# Nanobody variants against ribosomal protein uS8

The target is uS8, an RNA-binding protein of the small ribosomal subunit, and the binder is a nanobody (VHH). All structures and binding effects described here are computed, not measured.

Target sequence: MTGNDPFANALSALNNAESVGHLEQTVSPASNEIGSVLEVFYDRGYIDGFSFVDDGKAGEFEVELKGAINECGPVKPRYSAGADEFEKWEKRFLPARDYGTLVVTTSHGIMSHYEAREQGVGGQVIAYVY

Starting nanobody: QVQLQESGGGLVQPGGSLRLSCAASGYTSKFAILNWVRQAPGEGREWVSGIFWSDGSTYYADSVKGRFTIARDNVKNTLYLLMDSLKSDDTAVYYCARNFIIGDIDDPAVYWGQGTQVTVSS

This is the structural model for those sequences.
Amino acid sequence: MTGNDPFANALSALNNAESVGHLEQTVSPASNEIGSVLEVFYDRGYIDGFSFVDDGKAGEFEVELKGAINECGPVKPRYSAGADEFEKWEKRFLPARDYGTLVVTTSHGIMSHYEAREQGVGGQVIAYVY
Amino acid sequence: QVQLQESGGGLVQPGGSLRLSCAASGYTSKFAILNWVRQAPGEGREWVSGIFWSDGSTYYADSVKGRFTIARDNVKNTLYLLMDSLKSDDTAVYYCARNFIIGDIDDPAVYWGQGTQVTVSS
Repeated sequence: MTGNDPFANALSALNNAESVGHLEQTVSPASNEIGSVLEVFYDRGYIDGFSFVDDGKAGEFEVELKGAINECGPVKPRYSAGADEFEKWEKRFLPARDYGTLVVTTSHGIMSHYEAREQGVGGQVIAYVY
Repeated sequence: QVQLQESGGGLVQPGGSLRLSCAASGYTSKFAILNWVRQAPGEGREWVSGIFWSDGSTYYADSVKGRFTIARDNVKNTLYLLMDSLKSDDTAVYYCARNFIIGDIDDPAVYWGQGTQVTVSS
């Protein structure tokens, strides 16, 4: 596949691992973008943690799962949203108001839409989890 | 969100020593790597050294091995770079940076401080 997307592949791997009840999942190749999203997942209570593993190439993350992910995935295209414009993307990607998390890449870093709203910053919506 | 503030730069003669500090304010993830990265005038950014926040494991670019030491103080939430045997080609702005991958500083997910100038000249 000429359009290989490691970011989307990582999220699909997590989604699949949770659906079958695995307690851990390796995602490869690692990237700083994937690591930042995993940090948001950890902070929001969806995973138990992750570790970087140097495989002599781009590396990989070993992710500790706890069965808290019902579904996660990338947002394509990465819609732009101001700090007060997340509601329509919540309605589109999350099952209920104030349930689940959008992950947003902003000029202040990758964070949850809750944190982006609190900081008053907008950005691009790159992933969801619930 | 973490904020990174570098200090300790200055003018030093070849063969001299200098200690840089990076104060990390706010939350620093235990899964992150804190790094020193430098940029000489007119050149691209060059990764220098990194330390895993969780266990303190350290990594160095070949160009600085044996001369530079990265360290952290968990109580003060501060990253250090001890530079010995300085050479003129170590002259650069030195940045503190947070990422998740050893040596990978070329993407927008890397978080940066504002930098401190180090000048090595006789």

The site on the target includes a helix bearing N32, E33, G35, S36, E39 and Y42, and strands bearing the aromatic residues F50, F52 and F61. Loop residues such as A30, S31 and H108 lie nearby. Numbering is sequential along each chain, not by an antibody scheme. Every mutation is in the nanobody and is made on the baseline, the best design so far.

## Design 1: F100R, Y111A

With F100R and Y111A, predicted binding comes out weaker than for the starting baseline. Two aromatic side chains in CDR3 give way to a positive charge and a methyl group. Neither this design nor the start can be placed reliably on the target, so contacts cannot explain the loss. Both mutations are dropped.

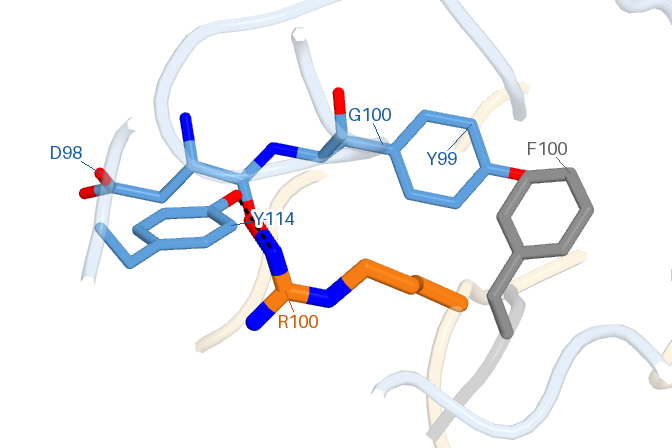
F100R near target D98, Y99, G100 and Y114, with the old binder laid onto the new pose (old side chain gray, new one orange, target residues blue). Each close-up shows one of several predicted models, with close polar atoms joined by dashes; a bond that most other predictions lack is treated as absent in the text.

## Design 2: Y27F, F100R, I101Y

Modelled binding after Y27F, F100R and I101Y is worse than that of the baseline. CDR1 loses a hydroxyl, while CDR3 takes an arginine and a bulky tyrosine side by side. The binding mode remains uncertain, and no single mutation can be blamed. The start stays as the baseline.

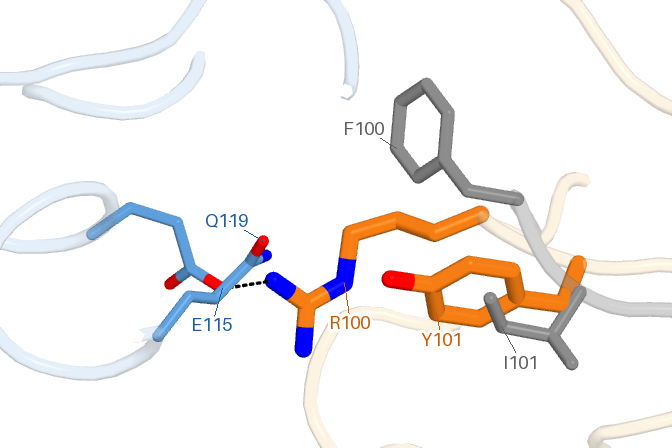
F100R and I101Y near target E115 and Q119, with the old binder laid onto the new pose.

## Design 3: F100N

The predicted effect of F100N on affinity is detrimental. There is again no dependable structure to inspect, but this mutation stands alone, which suggests that a large hydrophobic ring serves this CDR3 position better than a small polar amide. F100 stays.

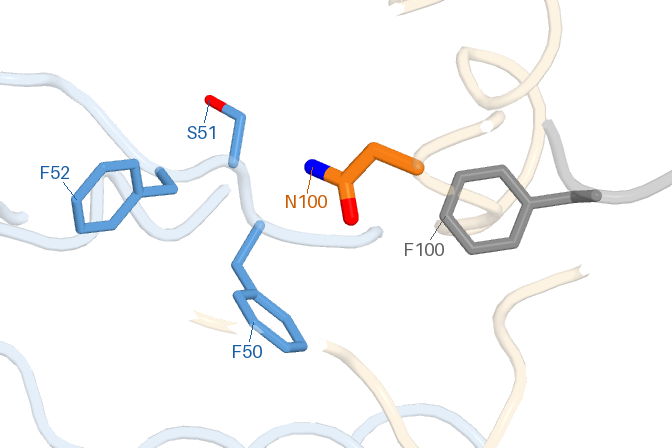
F100N near target F50, S51 and F52, with the old binder laid onto the new pose.

## Design 4: F31L, I101S, D104S

With F31L, I101S and D104S, computed binding is weaker than for the baseline. CDR1 loses an aromatic ring, and CDR3 trades a hydrophobic side chain and an acid for serines. Reduced nonpolar surface may matter, though the placement is too uncertain to tell. None of the three is kept.

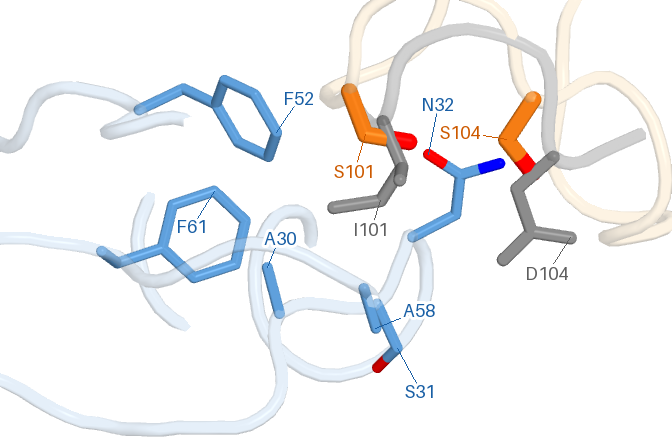
I101S and D104S with target A30, S31, N32, F52, A58 and F61.

## Design 5: A109G

Predicted binding after A109G is far better than that of the baseline. The nanobody now takes a well-defined position on the target, with the backbone of G109 in CDR3 hydrogen-bonding to target S36.

Only a methyl group has been removed. Glycine needs less room than alanine and allows more backbone conformations, so it plausibly lets the loop settle closely against the helix. This design becomes the baseline.

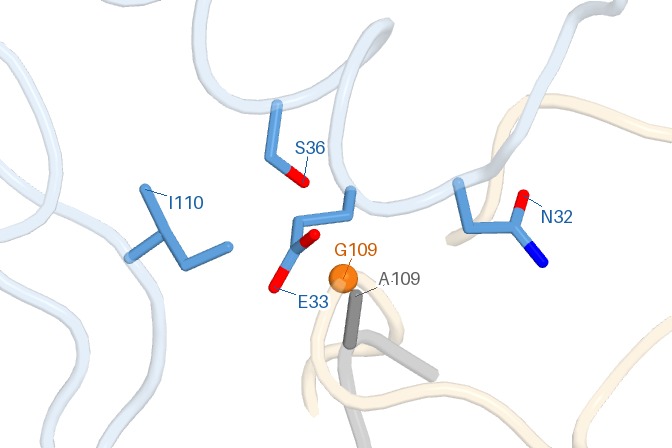
A109G with target N32, E33, S36 and I110.

## Design 6: F31A, D104S, G109I

The expected effect of F31A, D104S and G109I on affinity is unfavorable. I109 rests against target E33 and I110, but the backbone bond to target S36 is gone. In CDR1, F31 lies against target Y42, G49 and F50, whereas A31 meets target F50, S51, F52 and F61, suggesting that the binder has shifted.

In CDR3, S104 still hydrogen-bonds to target N32, but D107 loses its bond to that residue's backbone. The cost cannot be divided among the mutations, and the baseline stands.

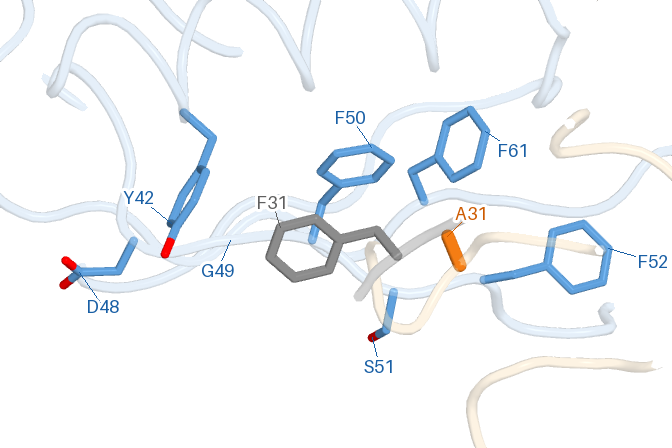
F31A with target Y42, G49, F50, S51, F52 and F61.

## Design 7: I101Q

With I101Q, modelled binding comes out weaker than for the baseline. I101 in CDR3 packs against target A30, S31, N32 and F52. Glutamine keeps the F52 contact and the backbone bond to N32, but replaces the other packing with hydrogen bonds to the backbone of target A30 and A58.

Those bonds probably fail to repay the cost of taking an amide out of water and losing nonpolar contact. I101 is retained.

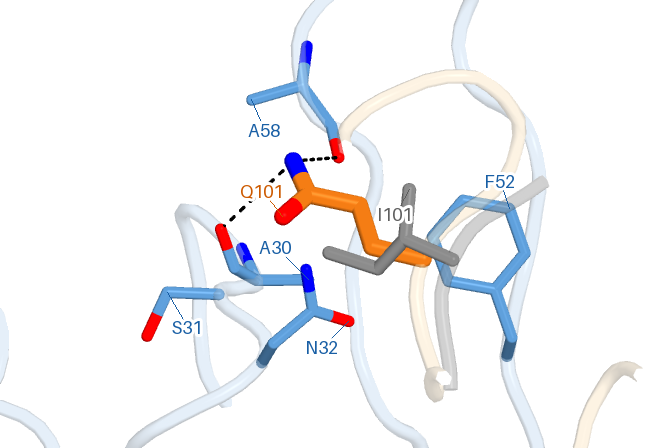
I101Q with target A30, S31, N32, F52 and A58.

## Design 8: S29F, N99T

Computed binding after S29F and N99T is far better than that of the baseline. In CDR1, S29 hydrogen-bonds to target E39, while F29 has no lasting contact with the target. Binder Y27 now bonds to and packs against E39 instead, and binder Q1 reaches target Q119. In CDR3, T99 sits against target N32, which N99 only grazes.

The gain may come from a rearranged CDR1, a snugger fit around target N32, or both, since neither mutation is tested alone. Both enter the baseline.

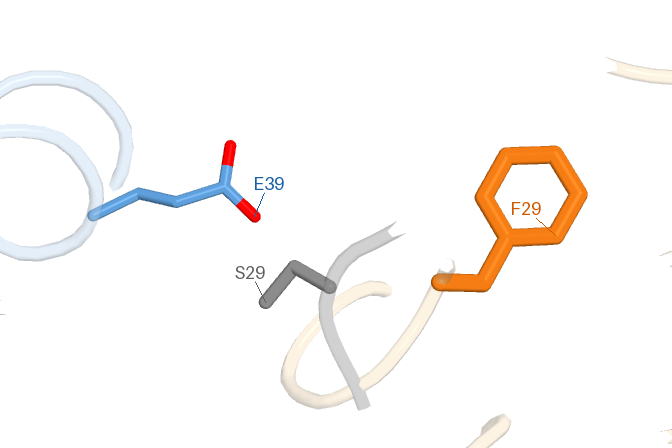
S29F with target E39.

## Design 9: K30G, F100Y

The predicted effect of K30G and F100Y on affinity is detrimental. K30 in CDR1 packs against and hydrogen-bonds to target Y42, whereas glycine merely brushes target E39. Y100 keeps the phenylalanine's contacts with target G35, S36, E39, F50 and F61 and adds a hydrogen bond to E39.

Meanwhile, binder R98 loses its salt bridge to target E39 and its bond to target S36. The new hydroxyl may compete with the arginine, though the missing lysine could matter as much. Neither mutation is kept.

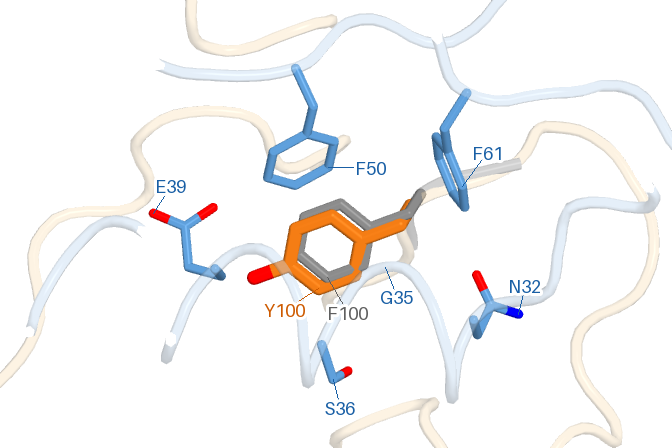
F100Y with target N32, G35, S36, E39, F50 and F61.

## Design 10: Y27Q, F31Y, P108R

With Y27Q, F31Y and P108R, binding is predicted to be weaker than for the baseline. Q27 gives up the tyrosine's hold on target E39. Y31 touches the same residues as F31, but neighboring K30 lets go of target Y42.

In CDR3, P108 makes only marginal contact with target E33. R108 forms a salt bridge there, yet also approaches the positive charge of target R78. The CDR1 losses and this repulsion may outweigh the bridge, and the baseline is unchanged.

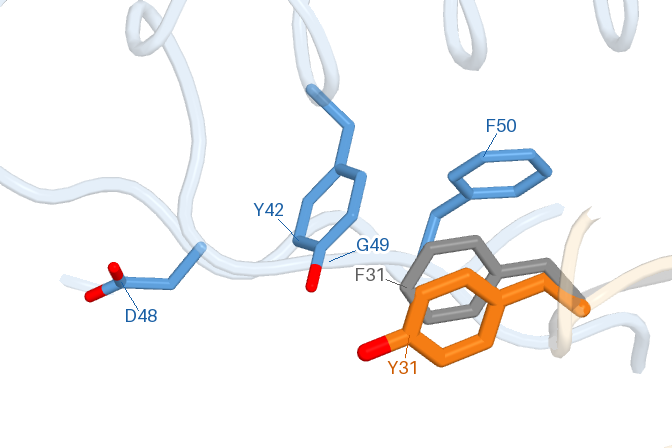
F31Y with target Y42, D48, G49 and F50.

## Design 11: I101V

Modelled binding after I101V is on par with that of the baseline. Valine, one carbon smaller, no longer packs against target N32 but keeps the backbone bond to it, along with contacts to target A30, S31, F52 and F61. Either branched hydrophobic residue seems sufficient. The baseline keeps I101.

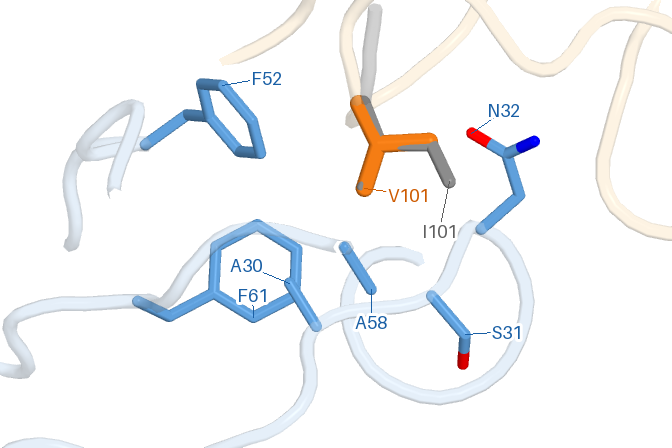
I101V with target A30, S31, N32, F52, A58 and F61.

## Design 12: I102L

No effect on affinity is expected from I102L. Both isomers lean from CDR3 onto target F52, so this contact appears tolerant of where the side chain branches. Elsewhere, binder K30 exchanges its hydrogen bond to target Y42 for a salt bridge with target D43. The mutation is not carried forward.

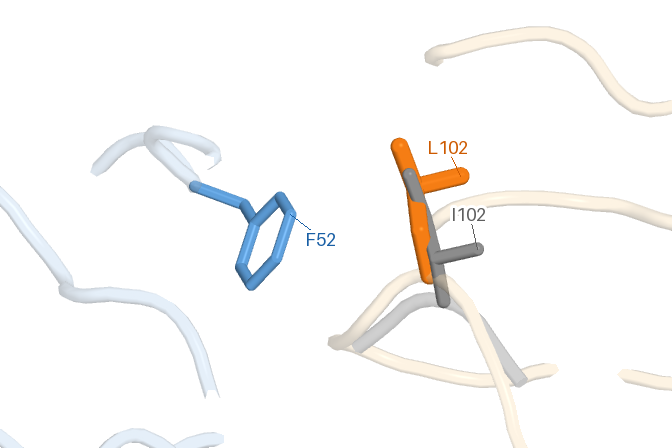
I102L with target F52.

## Design 13: I101V, D104N, P108D

With I101V, D104N and P108D, computed binding comes out stronger than for the baseline. V101 packs against fewer target residues than isoleucine, and N104 keeps the backbone bond to target N32 that D104 makes. D108 puts a negative charge near target E33, which would ordinarily be unfavorable.

These contacts do not explain the gain. I101V is neutral alone, which points toward the other two mutations or the combination. All three join the baseline.

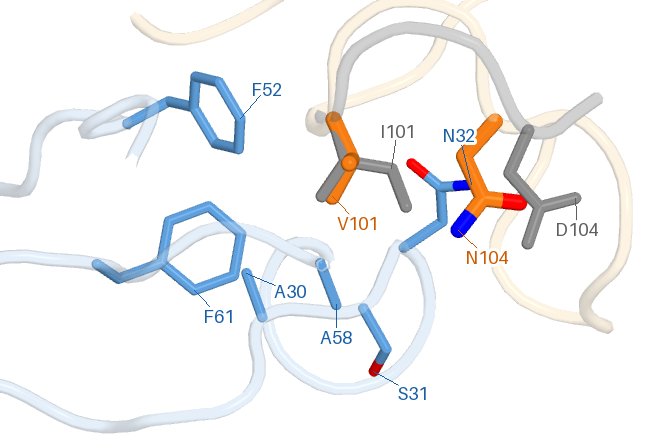
I101V and D104N with target A30, S31, N32, F52, A58 and F61.

## Design 14: R98N, F100Y, G109H

Predicted binding after R98N, F100Y and G109H is worse than that of the baseline. The short, neutral N98 loses the arginine's salt bridge to target E39 and its bond to target S36, while Y100 again bonds to E39.

H109 contacts target N32, E33 and I110 but lacks glycine's backbone bond to S36. Binder D107 also loses its bonds to the target backbone at N32 and E33. The new contacts apparently cannot replace this polar network, and all three mutations are dropped.

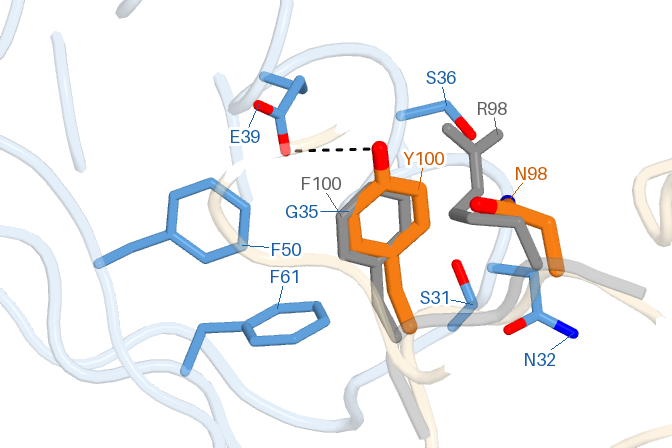
F100Y and R98N with target N32, G35, S36, E39, F50 and F61.

## Design 15: Y27P, G109S

The computed effect of Y27P and G109S on affinity is detrimental. Proline at 27 loses both the hydrogen bond and the packing with target E39. S109 touches target N32 and E33, but neither it nor binder R98 bonds to target S36. Even serine may be too large here, although the CDR1 mutation could also account for the loss. The baseline stands.

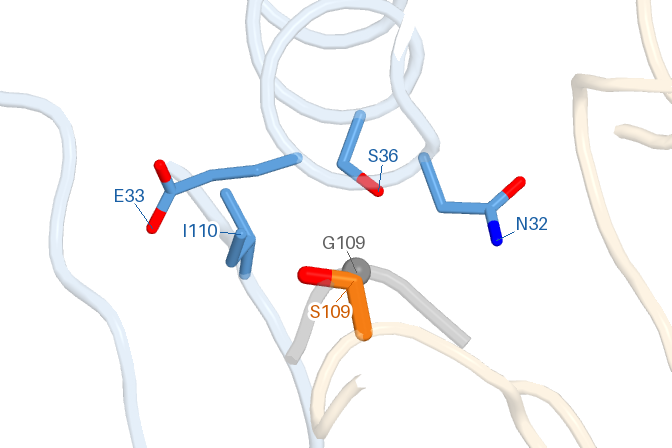
G109S with target N32, E33, S36 and I110.

## The best design

Design 13 ranks highest, with a confidently modelled interface and predicted binding far better than the start's. It carries S29F, N99T, I101V, D104N, P108D and A109G.

Final nanobody: QVQLQESGGGLVQPGGSLRLSCAASGYTFKFAILNWVRQAPGEGREWVSGIFWSDGSTYYADSVKGRFTIARDNVKNTLYLLMDSLKSDDTAVYYCARTFVIGNIDDDGVYWGQGTQVTVSS

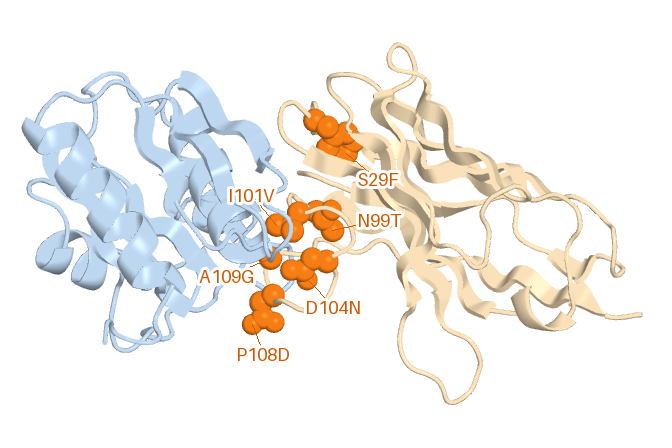
The whole final complex, with the target pale blue, the binder pale orange and side chains that differ from the start as orange spheres.

## What this target wants from a binder

The predictions favor a CDR3 that lies close along the target helix. Glycine at binder position 109 has the clearest support, as the only residue tried there that shows the backbone bond to target S36. Target N32 is a hub, bonding to binder D107 and the backbones of positions 100, 101 and 104, with binder T99 and V110 packed against it.

Hydrophobic side chains are favored over the target's aromatic patch: phenylalanine at binder positions 31 and 100, isoleucine or valine at 101, and isoleucine or leucine at 102. In the best models, binder R98 and Y27 hold target E39, and binder K30 engages target Y42. Positions 27, 30, 31 and 98 are only changed in combinations, so their individual importance is inferred. Likewise, F29 with T99, and N104 with D108 alongside V101, are supported only as groups.

The predictions disfavor a side chain at binder position 109, asparagine or arginine at 100, and glutamine at 101. Tyrosine at 100 also appears only in lower-ranked designs. An added hydrogen bond or salt bridge tends not to improve predicted binding when it comes with the loss of hydrophobic packing or of the network around target N32, S36 and E39.